Student: The target is a thioesterase family protein from Clostridium.
Target sequence: MENRLREGISAVIEKVVDKAETASSIGSGSVDVYATPAMIALMENAAKSAVDLHLTYGDTTVGVEINVKHIRATPAGSRVRCEAVVERVQGKSITFSIRTWDEKGLIGEGTHIRYMVNIKKFMSSYKIF
Starting binder: QGFALEVSPDLRSLVIRKGSPPPTDAELEAIFEALVERRRALGREVGPEDERRYAEFLAEQFGPANRPASERVAREVYRALQ

Folding the sequences together gives this model.
């Protein structure tokens, strides 16, 4: 894990929208469609996954900002594809572009920032405060 | 369609397909070995920390629904390489 993070590193996650991931199921809305926070969770997962294998053991990333639009509704049972691409690495800060599609086209897009941390140091600081 | 993990030869691009049925222990082991071999093909050493990182990555990707199997395979591969 020789911290080889740089622009262009990417991950795609493909999955089927679970009934448990609808807005009505998780309480973020009343309609039986793919919940915005579930799409955002997939987006963060793609971003984290893109960089995970490039980190020194004992390190991870934590999300700091997510700025995305949920453009169109998607029913449960639909297949979605989410792509996260590293756009910039600045010290420990990693900026991603993220897009998600369903079978009919783009359903979400935006940016995400993650910060590299050492897990033990991070948890130690959190607990002290 | 089932699971998949596809990694570019330069390790810079991943495709992770999450599906059913979940991967078997043998399939997870094959994926783990492929990751190790690709790192080695780039002229890089693979030590116990790299192996631990890969095993944890696979356990996370193949989900809470399959967490016991994924963690078990990752742990077994890690031990076999000690």
């Amino acid at each position: 894990m020789e911290n080889r993070l740089r622009e262009g590193i990417s991950a795609v996650i493909e999955k089927v929208v679970d009934k448990a991931e609808t807005a009505s199921s998780i309480g973020s809305g009343s309609v039986d469609v793919y919940a915005t926070p579930a799409m955002i969770a997939l987006m963060e997962n793609a971003a984290k996954s893109a960089v995970d294998l490039h980190l020194t053991y004992g390190d991870t990333t934590v999300g700091v900002e997510i700025n995305v639009k949920h453009i169109r509704a998607t029913p449960a049972g639909s297949r979605v594809r989410c792509e996260a691409v590293v756009e910039r690495v600045q010290g420990k800060s990693i900026t991603f572009s993220i897009r998600t599609w369903d079978e009919k086209g783009l359903i979400g897009e935006g940016t995400h920032i993650r910060y590299m941390v050492n897990i033990k140091k991070f948890m130690s600081s959190y607990k002290i405060f | 369609q089932g699971f998949a993990l596809e990694v570019s030869p330069d390790l810079r691009s991943l495709v992770i397909r999450k599906g059913s049925p979940p991967p078997t222990d043998a399939e997870l082991e094959a994926i783990f070995e492929a990751l190790v071999e690709r790192r080695r093909a780039l002229g890089r050493e693979v030590g116990p920390e790299d192996e631990r990182r890969y095993a944890e990555f696979l356990a996370e990707q193949f989900g809470p629904a399959n967490r016991p199997a994924s963690e078990r395979v990752a742990r077994e591969v890690y031990r076999a390489l000690q």
Every structure here, and every gain, loss or tie in binding, is a computed estimate, not a measurement. The first candidate carries four substitutions: R12T, L14A, R39E and F57Q. In the starting binder, loop residue Arg12 lies against the target's Arg6 and Ile9 and hydrogen-bonds to the backbone of Glu7. Leu14, on strand 2, packs on the target's Ala11, and Phe57, on helix 2, packs on its Ser49, Asp52 and Leu53. Arg39, on helix 1, has no steady contact. Does this set reduce the binder's affinity for the target?

Tutor: Yes, predicted affinity drops by a large margin, so the starting binder remains the running best. Thr12 and Ala14 keep only their backbone hydrogen bonds to the target's strand, and Gln57 touches only Leu53. Glu39 does gain a salt bridge with the target's Arg4. The likely reason is lost side-chain packing, but four changes came together and none can be blamed alone.

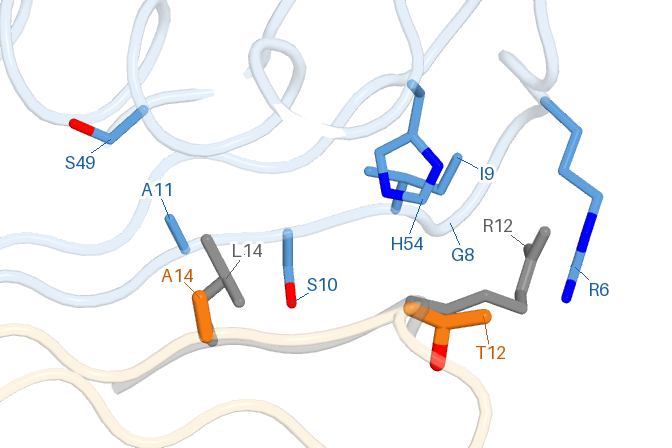
Close-up of R12T and L14A beside the target's Arg6, Ile9, Ser10 and Ala11, with old side chains gray, new ones orange and target residues blue. These views use one predicted model apiece and draw its polar contacts as dashes; the description keeps to bonds found in a majority of the models.

Student: Next is L11G, alone. Leu11 sits in the loop before strand 2, where its backbone hydrogen-bonds to the target's His54. Should L11G be considered a gain-of-binding variant?

Tutor: Yes, it is predicted to gain binding, and it becomes the running best. The contacts don't explain why: Gly11 only grazes His54, and the binder's Arg44 also loses its salt bridge with the target's Glu2. Glycine is the smallest and most flexible residue, so the loop may simply settle better, but that is a guess.

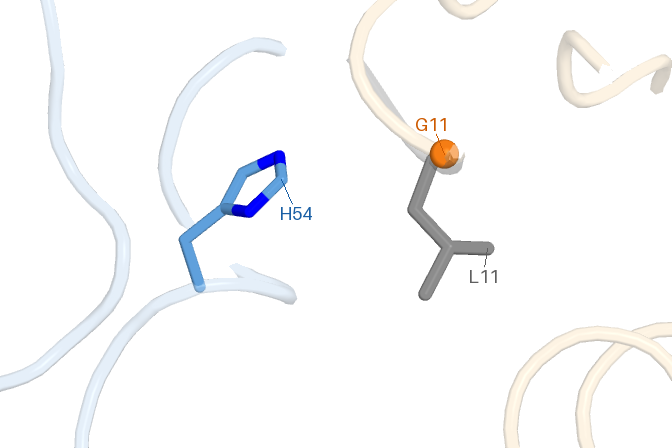
Close-up of L11G beside the target's His54.

Student: The next candidate combines L14H, L35V, R44K and F57Y. Leu14 packs on the target's Ala11, and Leu35, on helix 1, grazes its Leu53. Arg44, a loop residue, lies against the target's Arg4 despite the matching charge, and Phe57 packs on Ser49, Asp52 and Leu53. Before I put this set on the order sheet, tell me: does it hurt binding to the target?

Tutor: Yes, modelled binding suffers badly, and the L11G design stays the running best. His14 still packs on Ala11 and adds a hydrogen bond to the backbone of the target's Ser49, while Val35 now packs on Leu53. On the other side, Lys44 barely reaches Glu2, and Tyr57 no longer packs on Ser49. The contacts are mixed, and this candidate alone can't say which substitution matters.

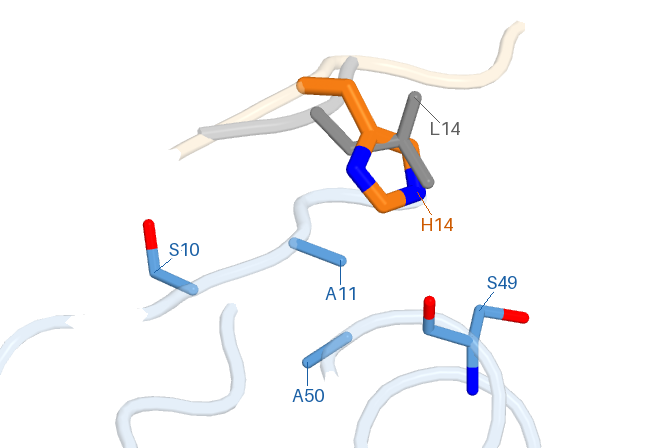
Close-up of L14H beside the target's Ser10, Ala11, Ser49 and Ala50.

Student: Now R17P. Arg17 is on strand 2 and forms a salt bridge with the target's Glu14. Does R17P reduce the binder's affinity for the target?

Tutor: Yes, affinity is expected to fall sharply, and the running best is unchanged. The model doesn't settle on a reliable placement for this variant, so there are no new contacts to read. Proline has no charge to offer Glu14 and its rigid ring is a poor fit for a strand, which probably accounts for the loss.

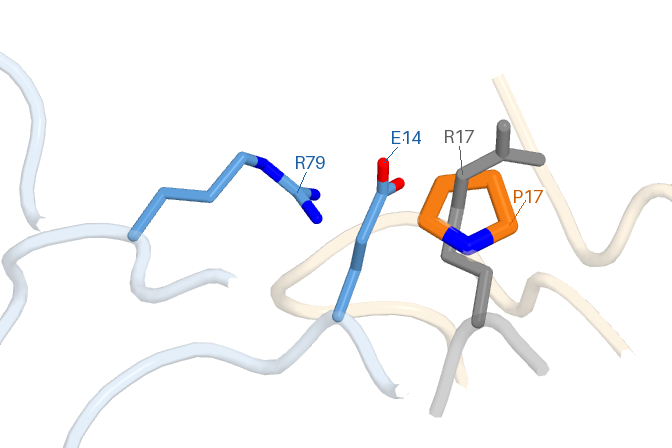
Close-up of R17P, with the variant laid onto the earlier design's pose, beside the target's Glu14 and Arg79.

Student: F57Y comes back, this time by itself. Phe57 packs on the target's Ser49, Asp52 and Leu53. Should F57Y be considered a gain-of-binding variant?

Tutor: No, it is predicted to lose binding, and by a lot, so Phe57 stays. Tyr57 keeps all three packing contacts and even adds a hydrogen bond to Ser49, so the contacts don't explain the drop. The only chemical difference is one polar hydroxyl, which this spot apparently tolerates poorly. The result also shows that F57Y would be enough by itself to sink the earlier four-part candidate.

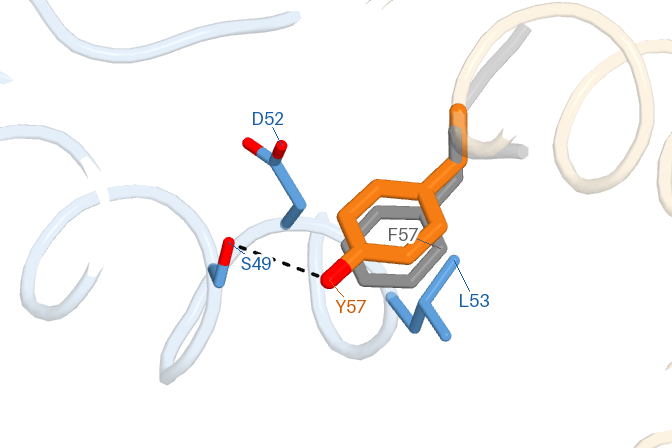
Close-up of F57Y beside the target's Ser49, Asp52 and Leu53.

Student: Then G11T, in the running best. Gly11 only grazes the target's His54. Before I put G11T on the order sheet, tell me: does it hurt binding to the target?

Tutor: Yes, computed binding suffers plainly, and Gly11 stays. Thr11 regains the backbone hydrogen bond to His54 that Leu11 once made, yet the prediction still worsens. That bond therefore doesn't seem to decide matters here. Both residues with a side chain rank below glycine, which fits a loop that prefers to be small and flexible.

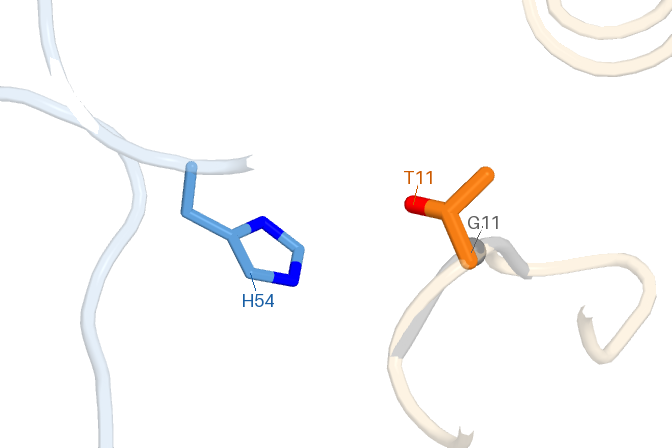
Close-up of G11T beside the target's His54.

Student: Next, E56Q. Glu56, on helix 2, hydrogen-bonds to the target's Tyr57 and packs on it. Does E56Q reduce the binder's affinity for the target?

Tutor: No, affinity is predicted to hold steady, and the running best is kept as it was. Gln56 only skims Tyr57 and Ile119, so the original contacts fade at no visible cost. The negative charge at this position probably contributes little.

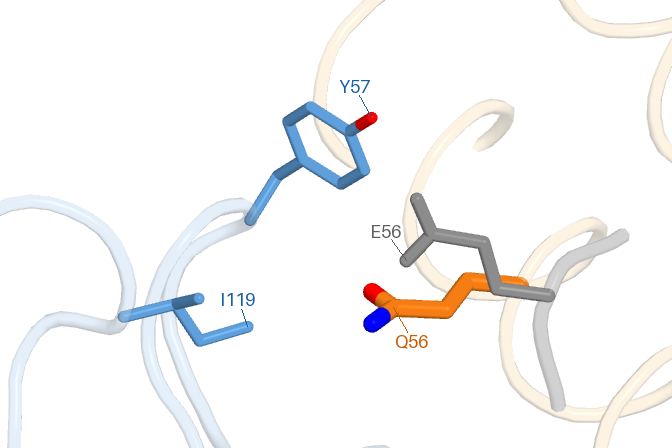
Close-up of E56Q beside the target's Tyr57 and Ile119.

Student: Now R12D. Arg12 still packs on the target's Arg6 and Ile9, close to a like charge on Arg6, and hydrogen-bonds to the backbone of Glu7. Should R12D be considered a gain-of-binding variant?

Tutor: No, predicted binding is neutral, so Arg12 remains for now. Asp12 forms a salt bridge with Arg6 and still packs on Ile9, but the hydrogen bond to Glu7 is gone. One plausible reading is that relieving the charge clash and losing that bond roughly cancel out.

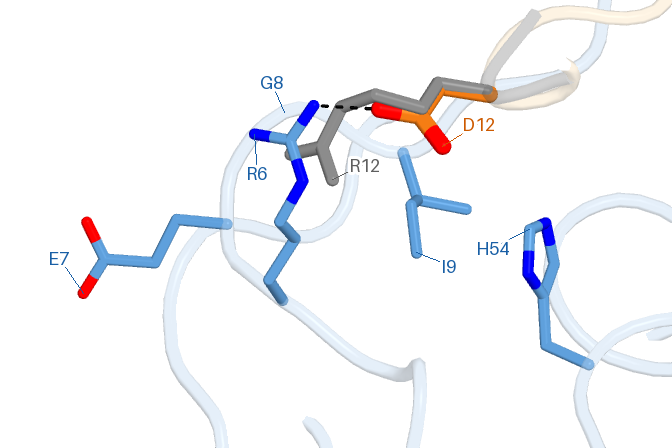
Close-up of R12D beside the target's Arg6, Glu7, Gly8, Ile9 and His54.

Student: Another group of four: L35F, R44E, R52K and Q61I. Leu35 grazes the target's Leu53, Arg44 lies against its Arg4, Arg52 on helix 2 packs on Tyr57, and Gln61, also on helix 2, hydrogen-bonds to Ser49. Before I put this set on the order sheet, tell me: does it hurt binding to the target?

Tutor: Yes, modelled binding gets worse, and the running best stands. Glu44 gains a salt bridge with Arg4, and Lys52 still packs on Tyr57. Phe35 and Ile61 have no steady contact, so the bond to Ser49 is lost; isoleucine's side chain cannot hydrogen-bond. That may contribute, but the four substitutions can't be separated.

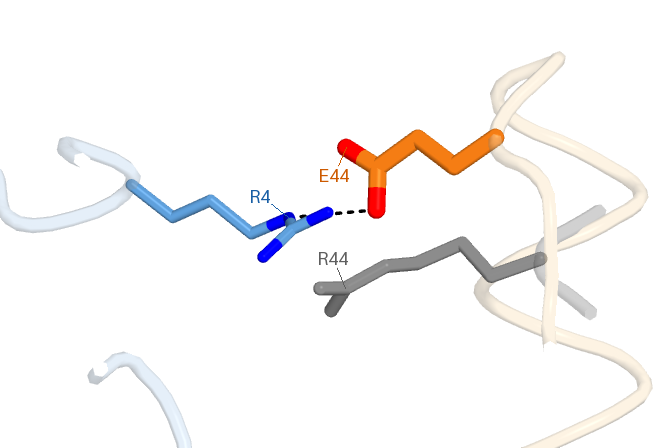
Close-up of R44E beside the target's Arg4.

Student: Next, R12L, G19D, R39K and S70I together. Arg12 has the contacts with Arg6, Ile9 and Glu7 we just discussed. Gly19, in the loop after strand 2, Arg39 on helix 1 and Ser70 on helix 3 have no steady contact with the target. Does this set reduce the binder's affinity for the target?

Tutor: No, affinity is predicted to increase, and all four substitutions carry forward in a new running best. Asp19 forms a salt bridge with the target's Arg79. Leu12 removes the like charge near Arg6, and its backbone now bonds to His54. Lys39 and Ile70 still touch nothing steadily. The new salt bridge is an attractive explanation, but the credit belongs to the group.

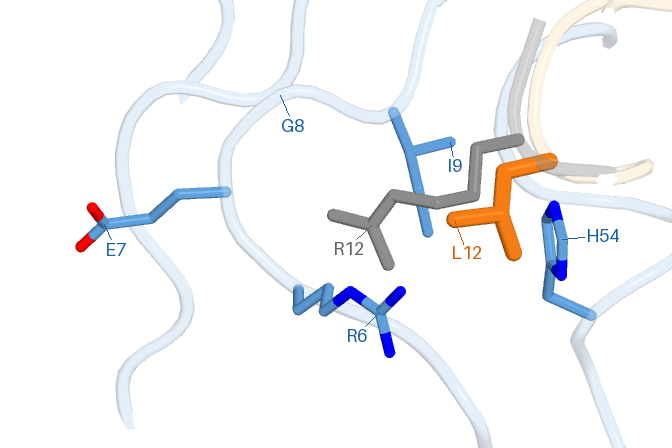
Close-up of R12L beside the target's Arg6, Glu7, Gly8, Ile9 and His54.

Student: On that new design, the candidate is Q1S, L14E, E49D and R52E. Gln1, at the start of the chain, grazes the target's Arg79. Leu14 now holds on only through backbone bonds to Ser10 and Val12. Glu49, on helix 2, packs on Tyr57, and Arg52 grazes it. Should this set be considered a gain-of-binding variant?

Tutor: No, it is predicted to lose binding, so the running best stays. Glu14 packs on the target's Ala11, Asp49 still packs on Tyr57, and Glu52 hydrogen-bonds to Tyr57. Ser1 touches nothing steadily, and Leu12 loses its backbone bond to His54. With gains and losses this mixed, the contacts don't single out a cause.

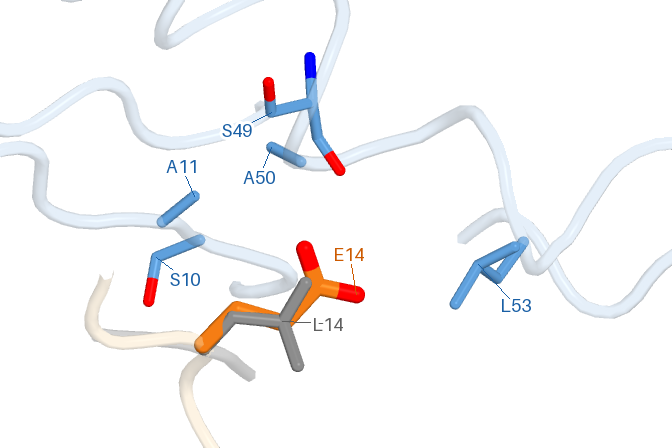
Close-up of L14E beside the target's Ser10, Ala11, Ser49, Ala50 and Leu53.

Student: Then L12Q, L14V, R53E and E60R. Leu12 has its backbone bond to the target's His54, and Leu14 its two strand bonds. Arg53, on helix 2, hydrogen-bonds to the backbone of Asp52 and Leu55 and packs on Leu53 and Tyr57. Glu60, further along that helix, forms a salt bridge with Lys48. Before I put this set on the order sheet, tell me: does it hurt binding to the target?

Tutor: Yes, expected binding suffers badly, and nothing is carried forward. Glu53 keeps only its packing on Leu53, and Arg60 places a positive charge near Lys48. Gln12 bonds to Ser10 through its backbone, and Val14 packs on Ala11. The two charge reversals on helix 2 are the likeliest trouble, though the candidate doesn't separate them from the rest.

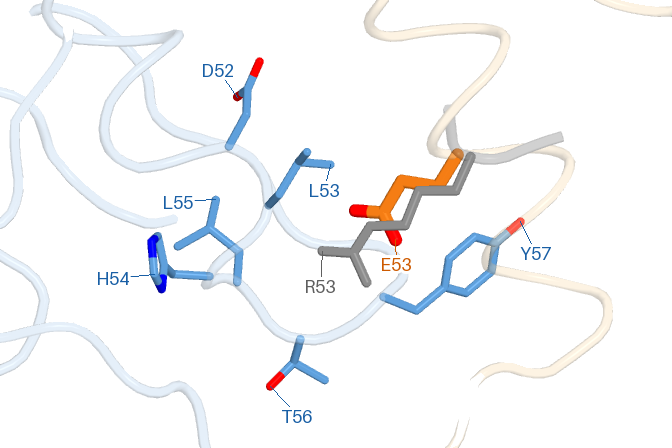
Close-up of R53E beside the target's Asp52, Leu53, His54, Leu55, Thr56 and Tyr57.

Student: A single one now: S13I. Ser13, in the loop leading into strand 2, hydrogen-bonds to both the side chain and the backbone of the target's Ser10 and packs on it. Does S13I reduce the binder's affinity for the target?

Tutor: Yes, affinity is predicted to decrease by a large margin, and Ser13 stays. Ile13 packs on Val12 instead, and neighboring Leu14 loses its backbone bond with Ser10. Isoleucine is bulky and its side chain can't hydrogen-bond, so it probably can't replace what serine does here.

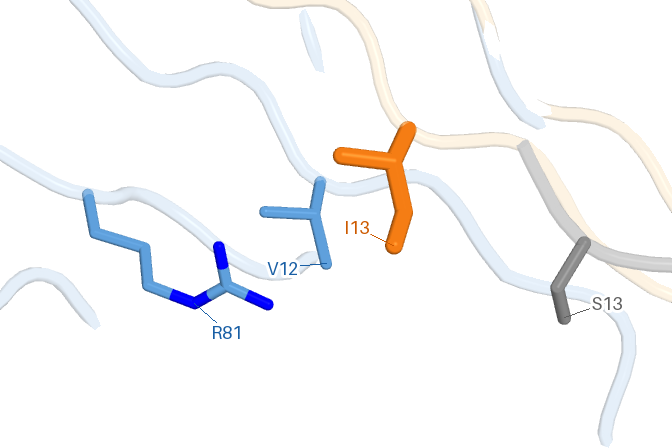
Close-up of S13I, with the old binder laid onto the new pose, beside the target's Val12 and Arg81.

Student: E49D is back without its earlier companions. Glu49 packs on the target's Tyr57. Should E49D be considered a gain-of-binding variant?

Tutor: No, predicted binding is neutral, and Glu49 is kept. Asp49 packs on Tyr57 just as before. The two residues share a charge and differ slightly in length, which seems not to matter here. E49D is therefore unlikely to explain the loss in the earlier group.

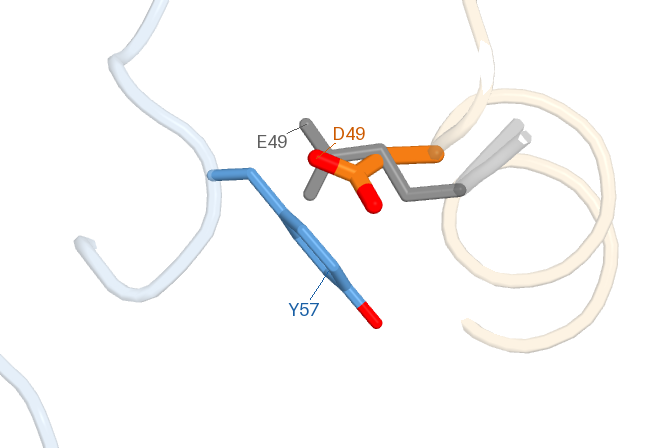
Close-up of E49D beside the target's Tyr57.

Student: Now R44A. Arg44's only listed interaction is a like charge near the target's Arg4. Before I put R44A on the order sheet, tell me: does it hurt binding to the target?

Tutor: No, it's essentially neutral in the prediction, and the running best keeps Arg44. Ala44 has no steady contact with the target. Removing the repulsion brings no visible gain, so that repulsion was probably weak.

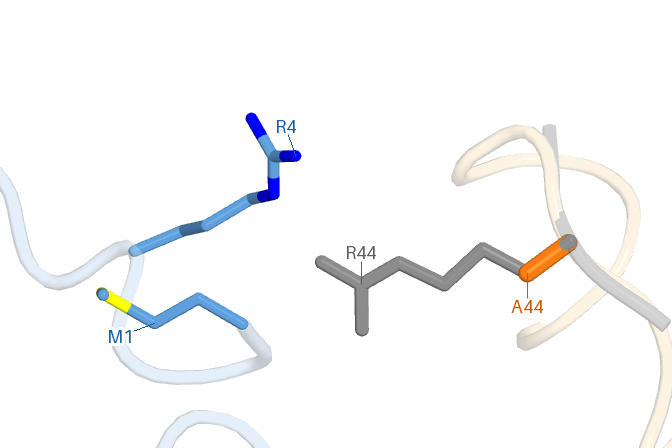
Close-up of R44A beside the target's Met1 and Arg4.

Student: Next, D19E. Asp19 forms the salt bridge with the target's Arg79. Does D19E reduce the binder's affinity for the target?

Tutor: Yes, affinity is predicted to decrease, so Asp19 stays. Glu19 keeps the salt bridge, so the listed contact doesn't explain the loss. Glutamate carries the same charge on a longer side chain, and the shorter one may suit this loop better.

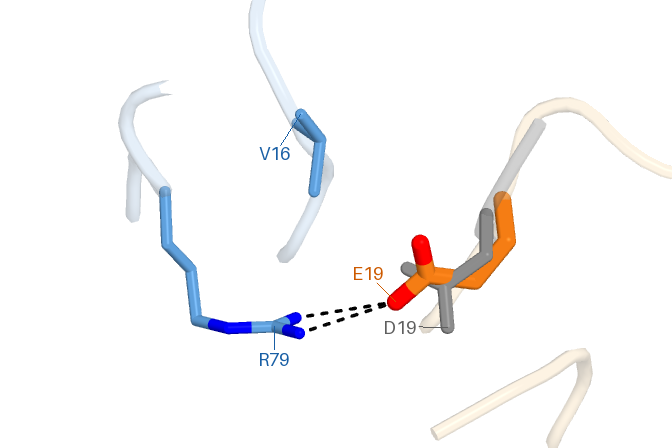
Close-up of D19E beside the target's Val16 and Arg79.

Student: And E60K? Glu60 has its salt bridge with the target's Lys48, although it also sits near the like charge of Asp52. Should E60K be considered a gain-of-binding variant?

Tutor: No, it is predicted to lose binding, and Glu60 is retained. Lys60 now faces Lys48 with a matching charge. Swapping attraction for repulsion is the likely reason, and it makes E60R a plausible contributor to the earlier group's loss.

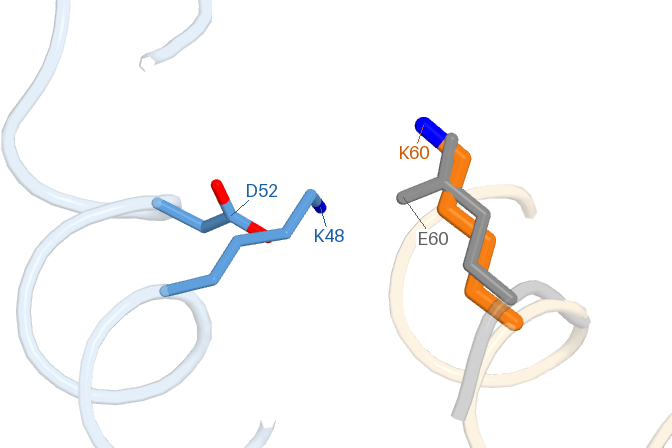
Close-up of E60K beside the target's Lys48 and Asp52.

Student: Next, I16M, L42V, R52L and Y54F. Ile16, on strand 2, makes backbone bonds with the target's Val12 and Glu14. Leu42, on helix 1, grazes Arg4, Arg52 grazes Tyr57, and Tyr54, on helix 2, packs on Leu53. Before I put this set on the order sheet, tell me: does it hurt binding to the target?

Tutor: Yes, modelled binding suffers badly, and the running best is unchanged. Met16 keeps its backbone bonds and packs on Ile13, Leu52 packs on Tyr57, and Phe54 still packs on Leu53. Val42 touches nothing steadily, and Ser13 loses its backbone-directed bond to Ser10 and its packing there. That last loss may matter, but no single substitution can be blamed.

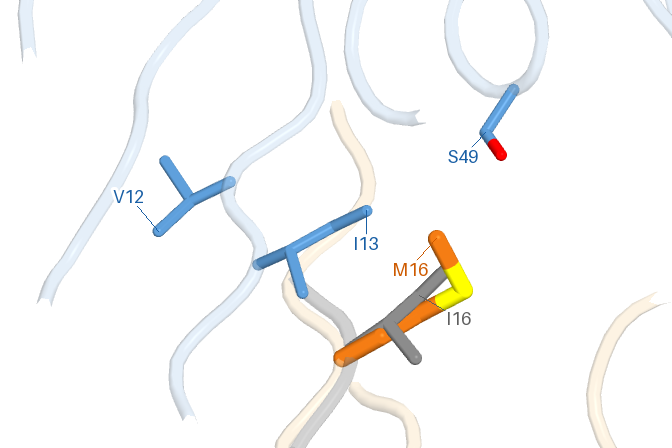
Close-up of I16M beside the target's Val12, Ile13 and Ser49.

Student: So which design finishes as the overall best?

Tutor: The one carrying L11G, R12L, G19D, R39K and S70I, which is predicted to bind far better than the starting binder.
Final sequence: QGFALEVSPDGLSLVIRKDSPPPTDAELEAIFEALVERKRALGREVGPEDERRYAEFLAEQFGPANRPAIERVAREVYRALQ

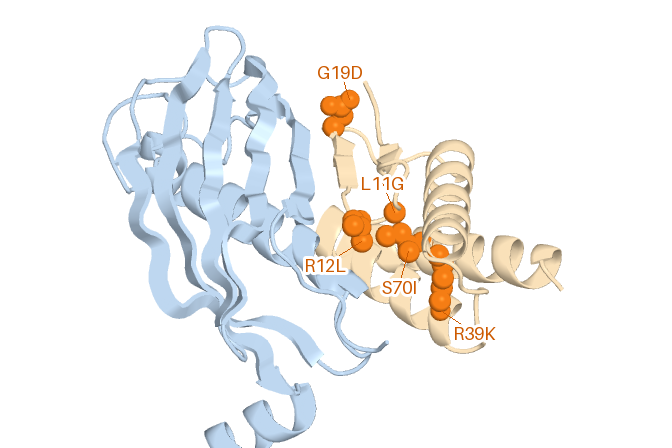
The whole final complex, with the target pale blue, the binder pale orange and the side chains that differ from the start as orange spheres.

Student: What does this target want from a binder, then?

Tutor: The predictions favor two connected surfaces. The first is a strand, binder residues 14 to 18, pairing through its backbone with the target's strand around Ser10 to Glu14. Keep proline out of position 17, and keep a small, hydrogen-bonding serine at 13. Glycine is favored at 11 over leucine or threonine. Aspartate is favored over glutamate at 19, facing Arg79, though its advantage over glycine was seen only within a group.

The second is helix 2, which covers the target's Lys48 to Tyr57. Position 57 calls for phenylalanine, since even tyrosine is predicted to cost a lot. Position 60 calls for a negative charge facing Lys48, so avoid lysine there and probably arginine. Arg53 looks worth keeping, but its reversal was only tried in company.

Some positions are forgiving: 56 accepts glutamine, 49 accepts aspartate and 44 accepts alanine, all without a predicted change. Position 12 took aspartate in place of arginine equally well, and leucine arrived there with the improved group. At 14, alanine, histidine, glutamate and valine appeared only in groups that lost, so leucine is the cautious choice, not a proven need.

Student: And the general habit to take away?

Tutor: Don't judge a substitution by counting its contacts. F57Y and G11T each gain a hydrogen bond and are still predicted to bind worse, while E56Q loses one and holds steady.